Nanobody replacements at the interface with SpoVG

The starting design is a nanobody modelled against the bacterial septation protein SpoVG. All structures and binding outcomes here are computational estimates, and none has been measured.

Target sequence: MHITEVRITLRNDQKLRAFASITLDDCFVVRGLKVIEGSDRKMFVAMPSKKKTDGTYQDIAHPINNECRTILEDAVLTAYRKEKARQHSVVGSG

Starting nanobody, numbered sequentially along the chain: QVQLVESGGGLVQAGGSLRLSCAASGSIAYIYQMGWYRQAPGKQRELVAVIQSDGTTRYADSVEGRSTISSDNAKNTVYLQLSSLKPEDTAVYYCNANVYPEEDRLRLHQYWGQGTQVTVSS

Predicted structure:
């Protein structure tokens, strides 16, 4: 399994920093990933979930082993940092 | 590992008010949503009110205008103020939370409290 594209949508929120989508093997897209600042101030990647009619949330997709989890997290966080740097240089603050 | 502890239930007269509290404890990375559900005897559990981490709230029609949900994010605690109580509000009230716990930051987990009884007398 190869992550062939990551798209980042930055958020101006204290903890929920971005939404992300990933493309697997140039042929399959998973949307609704999140980049979150945890309680330890470290960033992590959360998998998509859906809101049920009763207002609770249900997980819809996630990696099932640590190798896959690491590949996904590294790819999304790398793309997140690149997108932050790009937005910062466009704004020109230094 | 995440636990929800409810308080504030009890017996109250119709027209009265009650304040429910729910504190989340344990190894929490991020709380996405907290809220309150209720179940009366012989009925299905129903949503009462929820509050998301960004402050967005949603209320069931049956309690809108008579309830206020609020949160204290520093204490991981949610409050439900119920007023103008009616006998049909009698139910067990359950706290619910959607949380990213430290041991599994990858996936949103759902947690429930043990429930607190609210009884509204005529």
């Amino acid at each position: 399994m190869h992550i062939t594209e990551v798209r980042i949508t930055l958020r101006n929120d204290q903890k929920l920093r971005a939404f992300a989508s990933i493309t697997l093997d140039d042929c399959f897209v998973v949307r609704g990933l999140k980049v979150i600042e945890g309680s330890d101030r470290k960033m992590f990647v959360a998998m998509p979930s859906k809101k049920k009619t009763d207002g609770t949330y249900q997980d819809i997709a996630h990696p099932i082993n640590n190798e896959c989890r690491t590949i996904l997290e590294d790819a999304v966080l790398t793309a997140y940092r690149k997108e932050k740097a790009r937005q910062h240089s466009v704004v020109g603050s230094g | 590992q995440v636990q929800l502890v409810e308080s504030g239930g009890g017996l109250v007269q119709a027209g009265g008010s009650l304040r429910l509290s729910c504190a989340a404890s344990g190894s929490i990375a991020y709380i996405y949503q907290m809220g309150w559900y209720r179940q009366a005897p012989g009925k299905q559990r129903e949503l009462v009110a929820v509050i998301q981490s960004d402050g967005t709230t949603r209320y069931a029609d049956s309690v809108e205008g008579r309830s206020t949900i609020s949160s204290d994010n520093a204490k991981n605690t949610v409050y439900l103020q119920l007023s103008s109580l009616k006998p049909e509000d009698t139910a067990v009230y359950y706290c619910n939370a959607n949380v990213y716990p430290e041991e599994d930051r990858l996936r949103l987990h759902q947690y429930w409290g043990q429930g607190t009884q609210v009884t509204v007398s005529s």

The nanobody sits mainly against the target's strands and loops. Its CDR1 hydrogen-bonds to target S39 and packs on K15, I36, F44 and Y57. Its CDR3 reaches from target I36, F44 and A46 to M47, H62 and the helix residue R69. Binder Y37, in the framework, meets target D54 and T56, while CDR2 lies near K51 and Y57. Each mutant is compared with the reference, the best design so far, which is initially this one.

What happens when Y30R in CDR1 is combined with Y100F and L108I in CDR3?

Prediction: The modelled interface deteriorates sharply, and no reliable pose emerges. In the reference, Y30 packs on target K15 and I36, Y100 on target I36, F44 and A46, and L108 on target Y57. The blame cannot be divided among the three replacements.

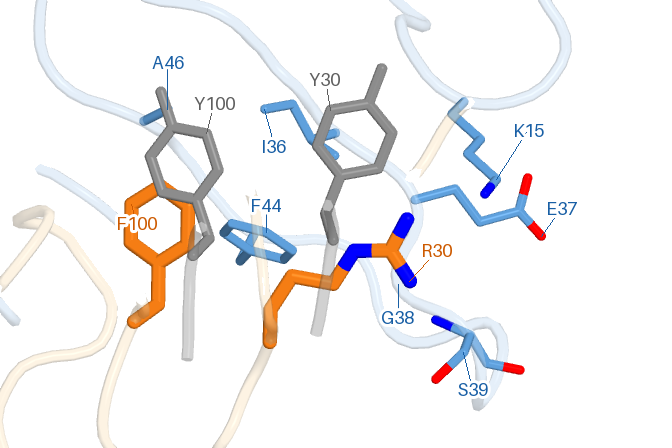
Y100F and Y30R near target K15, I36, F44 and A46, with old side chains gray, new ones orange and target residues blue. In every panel, a dashed line is a polar contact in that particular model; only those that persist from model to model count as bonds in the text.

How do I28V, Y30F and L108Y fare together?

Prediction: This mutant is far inferior by the score and cannot be placed with confidence. I28 originally hydrogen-bonds to target S39 through its backbone. Both triple mutants alter binder positions 30 and 108, but neither isolates a cause.

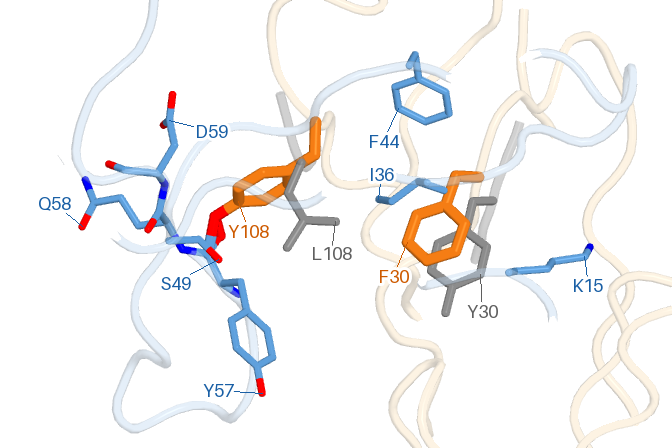
L108Y and Y30F with target K15, I36, F44 and Y57.

What does Y32W do in CDR1?

Prediction: The modelled interface improves, and this mutant becomes the reference. Tyrosine packs only on target Y57, whereas tryptophan also reaches L16 and K34. Its larger ring system probably covers more nonpolar surface, including the lysine's hydrocarbon stem. Binder R58 also gains a hydrogen bond to the backbone of target T53.

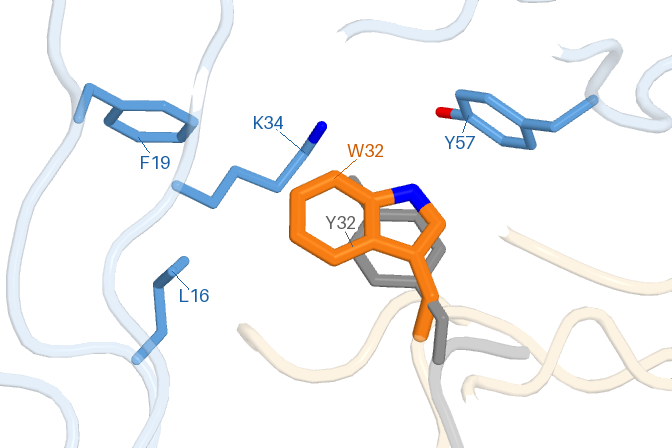
Y32W with target L16, K34 and Y57.

How does R107N in CDR3 compare?

Prediction: It underperforms in silico. Arginine packs on target D59 and H62, but the shorter, neutral asparagine keeps only H62, and binder R58 loses its new hydrogen bond. Reach and positive charge may both help beside the acidic D59.

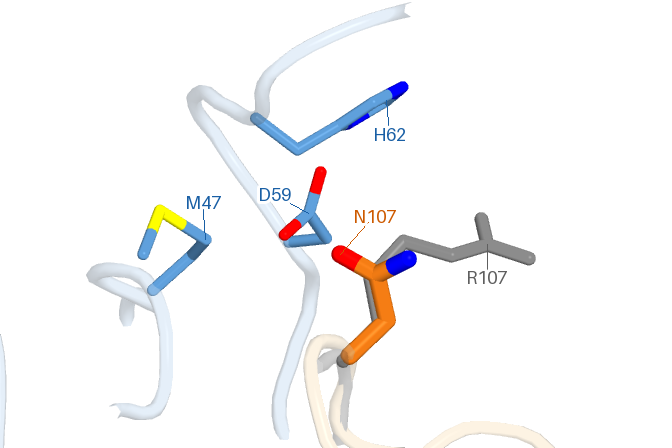
R107N with target D59 and H62.

What follows from Y100R?

Prediction: A much weaker binder is expected, with no dependable pose. The tyrosine ring lies on target I36, F44 and A46, a hydrophobic patch that probably suits a flexible, charged side chain poorly.

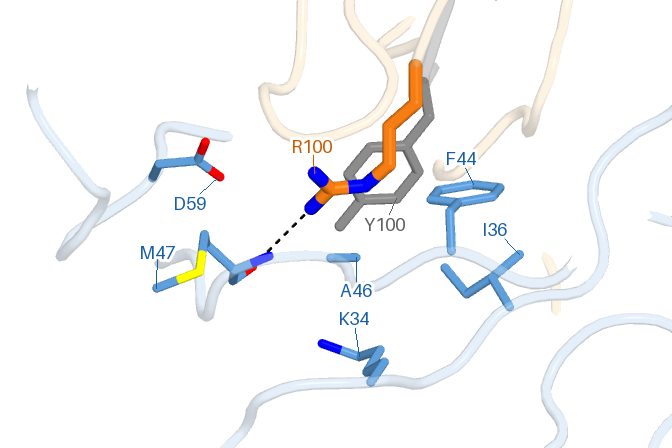
Y100R with target I36, F44 and A46.

What is the effect of Y30G?

Prediction: The mutant is inferior by the score. Glycine gives up the packing on target K15 and I36 and only grazes F44. Other contacts rearrange: binder W32 reaches target I36 and R107 forms a salt bridge with target D59, while binder R58 and E102 lose hydrogen bonds. The gains apparently do not make up for the missing ring.

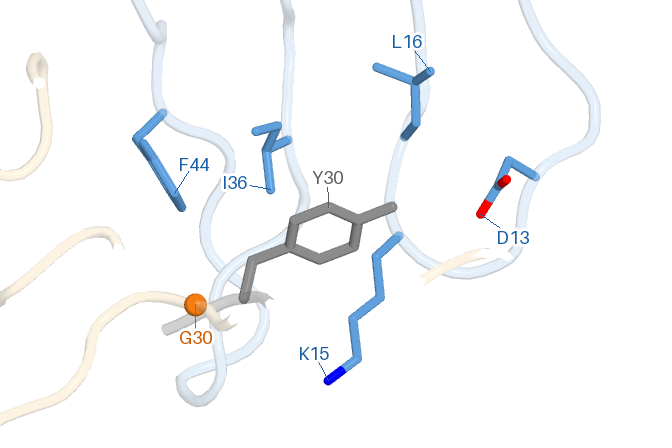
Y30G with target K15, I36 and F44.

How does the design respond to R105F in CDR3?

Prediction: It underperforms badly in silico. Phenylalanine still packs on target F44 but cannot reproduce arginine's salt bridge with target D40. Binder I28 and A29 also lose their backbone hydrogen bonds to target S39, and L106 leaves target P63. The charge pair may help hold both loops in place.

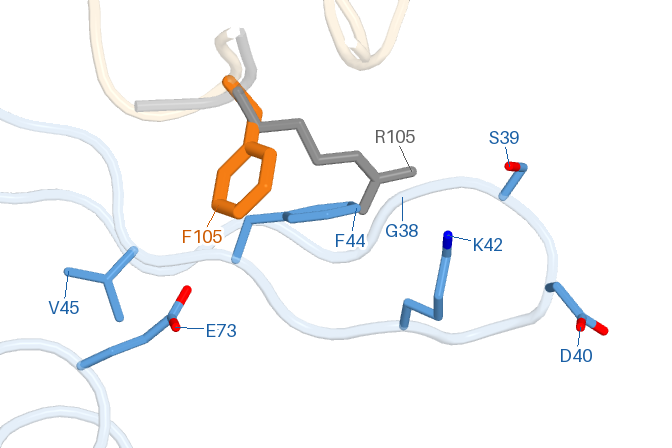
R105F with target S39, D40 and F44.

What about Y30L?

Prediction: The modelled interface deteriorates. Leucine keeps the contact with target K15 but misses I36. Binder I28 and E102 lose hydrogen bonds to target S39, although A29 gains one. A hydrophobic side chain alone seems insufficient without tyrosine's reach and shape.

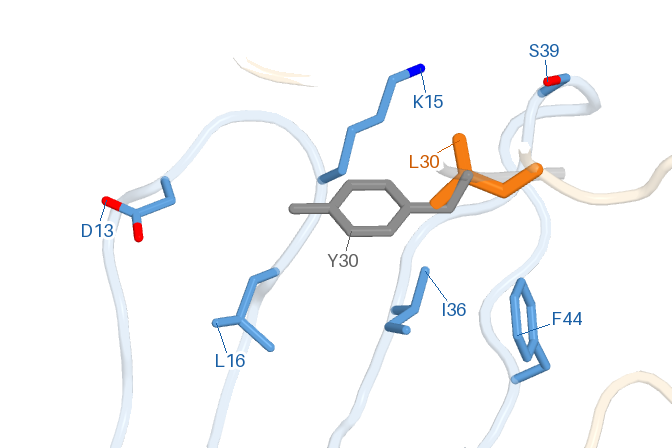
Y30L with target K15, I36 and S39.

What does I28N do in CDR1?

Prediction: The score is essentially unchanged, and the reference stays. Both residues hydrogen-bond to target S39 through the backbone, which probably explains why the side chain matters little.

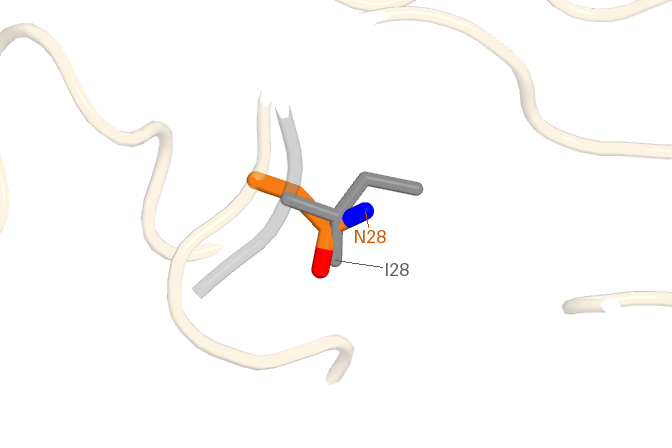
I28N, with no target residue close enough to be drawn.

How do R105L, L106Y and Q110Y fare together in CDR3?

Prediction: The mutant is expected to be a far weaker binder and finds no convincing pose. Leucine cannot form the salt bridge with target D40. The replacements also alter L106, which packs on target M47, P63 and R69, and Q110, which rests on target T56. Their separate effects are unknown.

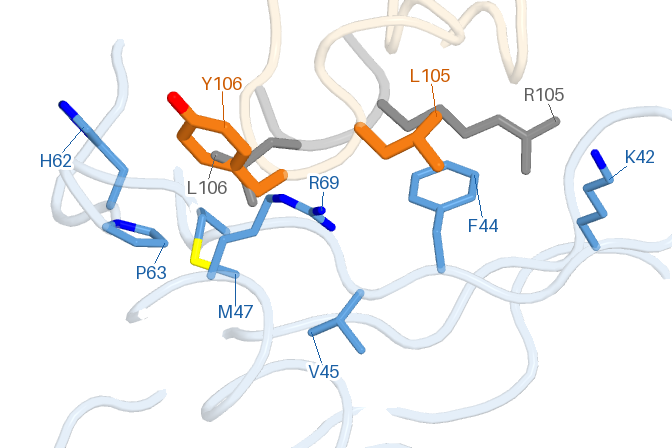
L106Y and R105L with target F44, M47, P63 and R69.

What is the effect of R58K in CDR2?

Prediction: It performs about equally in silico and is not kept. Arginine hydrogen-bonds to the backbone of target T53 but lies near the like-charged K51, whereas lysine makes no lasting target contact. Losing an attraction and a repulsion together may roughly cancel.

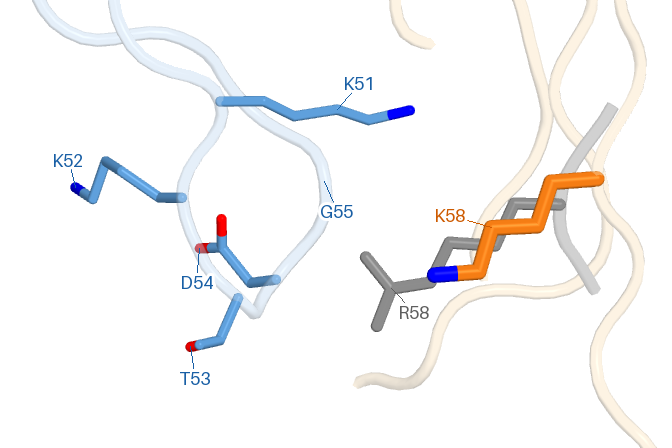
R58K with target K51 and T53.

How does Y30H compare?

Prediction: The modelled interface deteriorates greatly, and the pose shifts. Histidine packs on target F44 in place of K15 and I36. Binder I28 and A29 lose their bonds to target S39, and R105 comes near the like-charged target R69. This smaller, more polar ring apparently cannot hold CDR1 where tyrosine does.

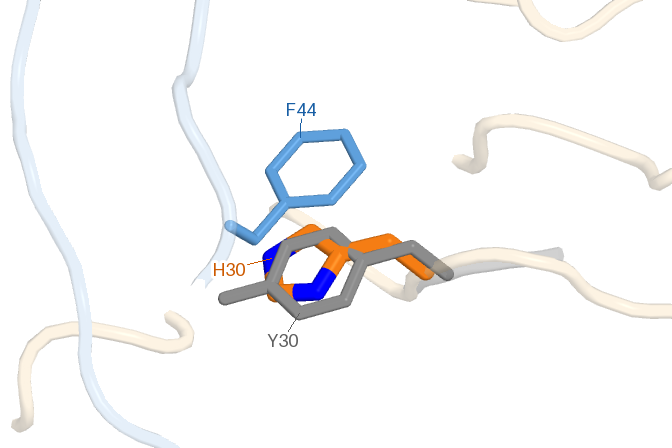
Y30H with target F44, the old binder laid onto the new pose.

What happens when S53I and R58L in CDR2 accompany R105F?

Prediction: The result is far inferior by the score, with no trustworthy pose. Binder S53 has no stable target contact in the reference, and R58 bonds to target T53. R105F is very damaging alone and could account for much of the decline, so little is learned about the other two.

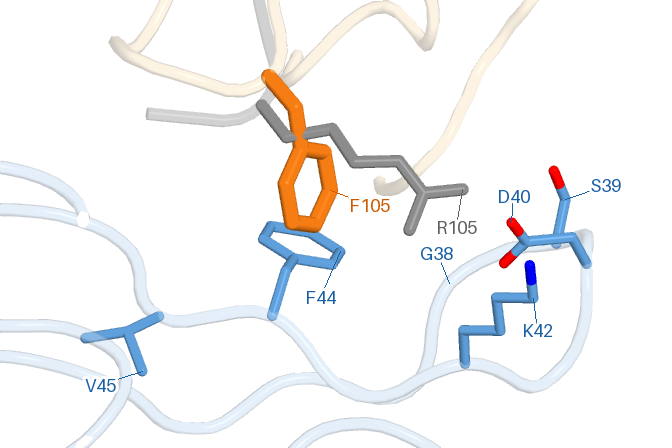
R105F with target S39, D40 and F44, the mutant laid onto the earlier design's pose.

What does L106M do in CDR3?

Prediction: It outperforms the reference by a wide margin in silico and takes its place. Methionine keeps leucine's backbone hydrogen bond with target M47 and its packing on M47, P63 and R69, and adds target V45. The longer, unbranched chain probably fits further into this largely nonpolar site.

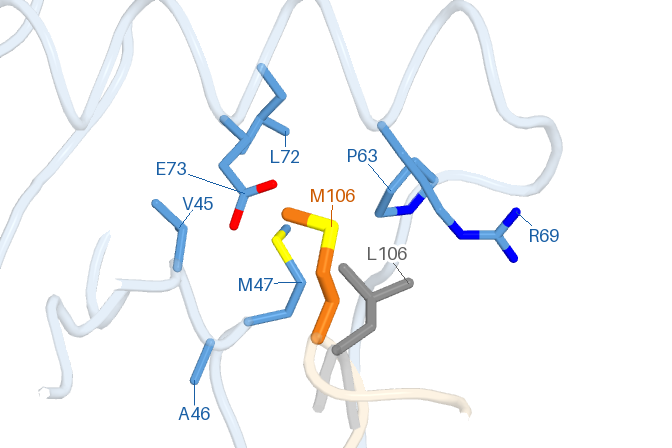
L106M with target V45, M47, P63 and R69.

How do Q52I in CDR2 and E102L and R107K in CDR3 fare together?

Prediction: A stronger binder is expected, and all three replacements are carried forward. I52 only brushes target Y57, to which glutamine hydrogen-bonds. L102 gives up a hydrogen bond to target S39 but removes a negative charge beside target D40. K107 packs on target D59 and H62 as arginine does. Relief of charge repulsion is a plausible cause, though no replacement is tested alone.

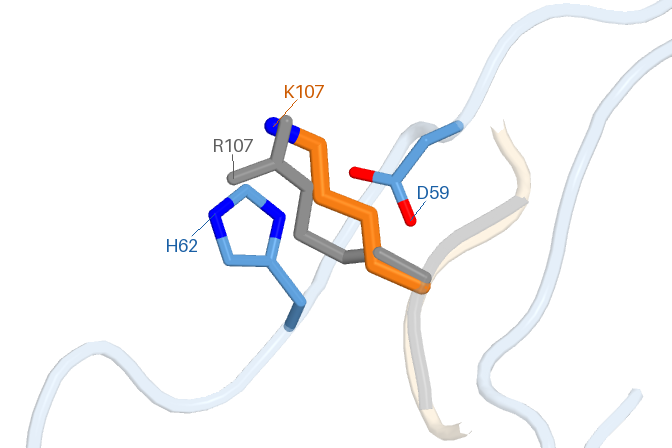
R107K with target D59 and H62.

What follows from A29G in CDR1?

Prediction: The mutant underperforms in silico. The backbone hydrogen bond with target S39 survives, but the packing on target F44 disappears. Alanine's methyl group seems to be a useful contact, and glycine may also loosen the loop.

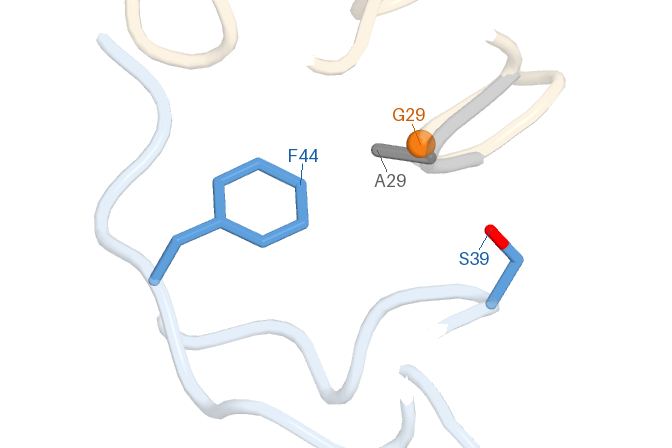
A29G with target S39 and F44.

What is the combined effect of W32L, L102D and Q110N?

Prediction: The modelled interface is about as good as before, and the reference stands. L32 keeps target Y57 but loses K34. D102 makes no persistent contact, where leucine skims target S39 and D40, and N110 retains only a light touch on target T56. The contacts do not explain why these losses cost so little.

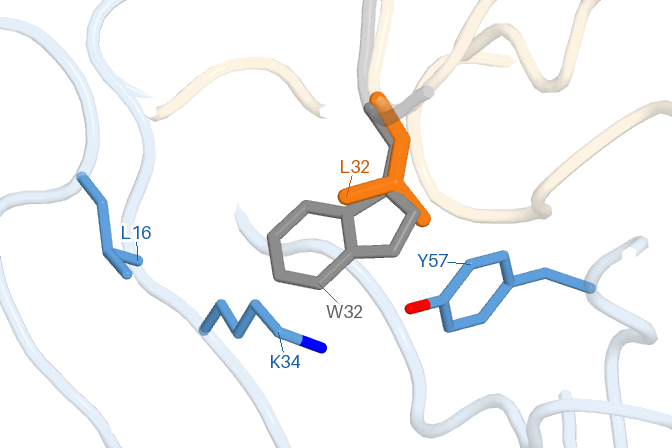
W32L with target L16, K34 and Y57.

How does the design respond to Y100G?

Prediction: The mutant is greatly inferior by the score, and its placement is uncertain. Glycine has no side chain to cover target I36, F44 and A46. Together with the arginine result, this suggests that tyrosine anchors CDR3 on that patch.

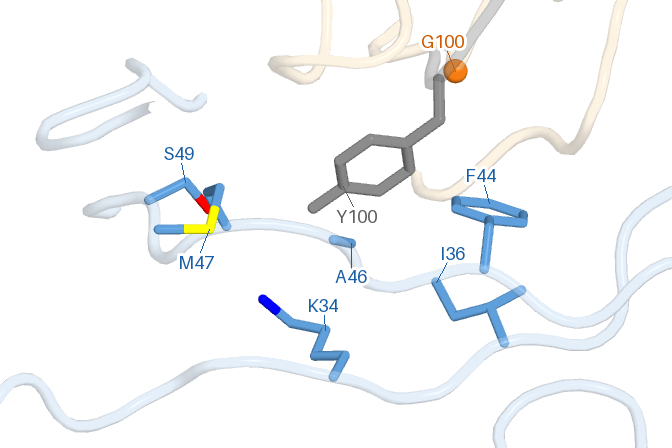
Y100G with target I36, F44 and A46, the mutant laid onto the earlier design's pose.

How does W32V compare?

Prediction: It is expected to be a weaker binder. Valine packs on target Y57 but misses K34, and a new hydrogen bond from binder Y100 to the backbone of target M47 does not compensate. Lost coverage is a likely reason, although the leucine-containing mutant also loses K34 and holds level.

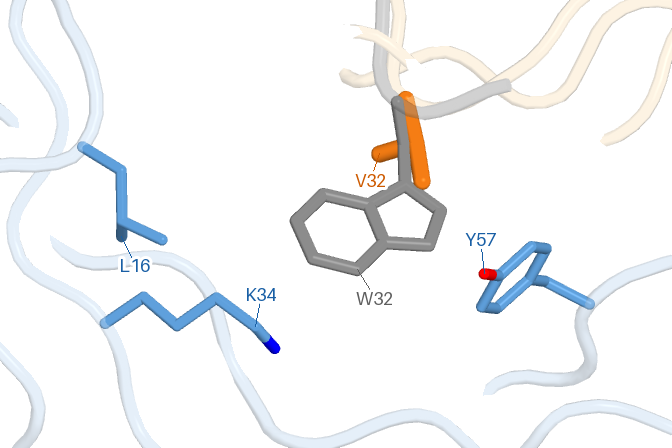
W32V with target L16, K34 and Y57.

The best design overall carries Y32W, Q52I, E102L, L106M and R107K. Its interface is confidently modelled, and it far outperforms the starting design in silico.

Final sequence: QVQLVESGGGLVQAGGSLRLSCAASGSIAYIWQMGWYRQAPGKQRELVAVIISDGTTRYADSVEGRSTISSDNAKNTVYLQLSSLKPEDTAVYYCNANVYPLEDRMKLHQYWGQGTQVTVSS

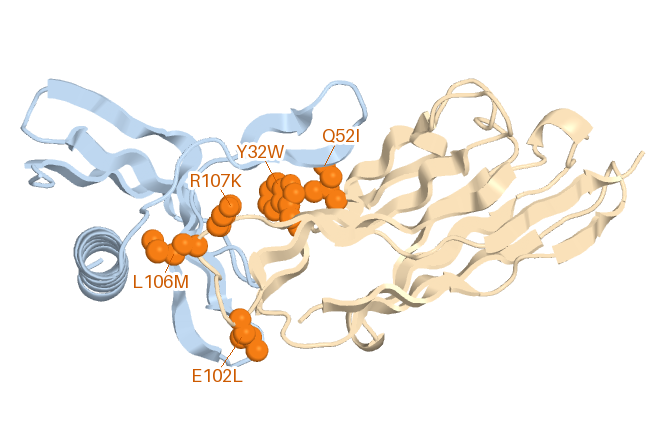
The final complex, with the target pale blue, the binder pale orange and side chains that differ from the start as orange spheres.

Against this target, the predictions favor tyrosine at binder positions 30 and 100, covering target I36, F44 and A46, and arginine at 105, paired with target D40. They favor methionine at 106 for the site formed by target V45, M47, P63 and R69. Tryptophan at 32, spanning target K34 and Y57, beats tyrosine and valine. Alanine at 29 supplies packing on target F44 beside the backbone bonds to S39, and a long, positive side chain at 107 appears to suit target D59 and H62.

Binder positions 28 and 58 tolerate the single replacements tried, and 102 appears permissive. The predictions argue against shrinking the side chains at 29, 30 or 100, putting a charge on the hydrophobic patch beneath Y100, or giving up the salt bridge at 105.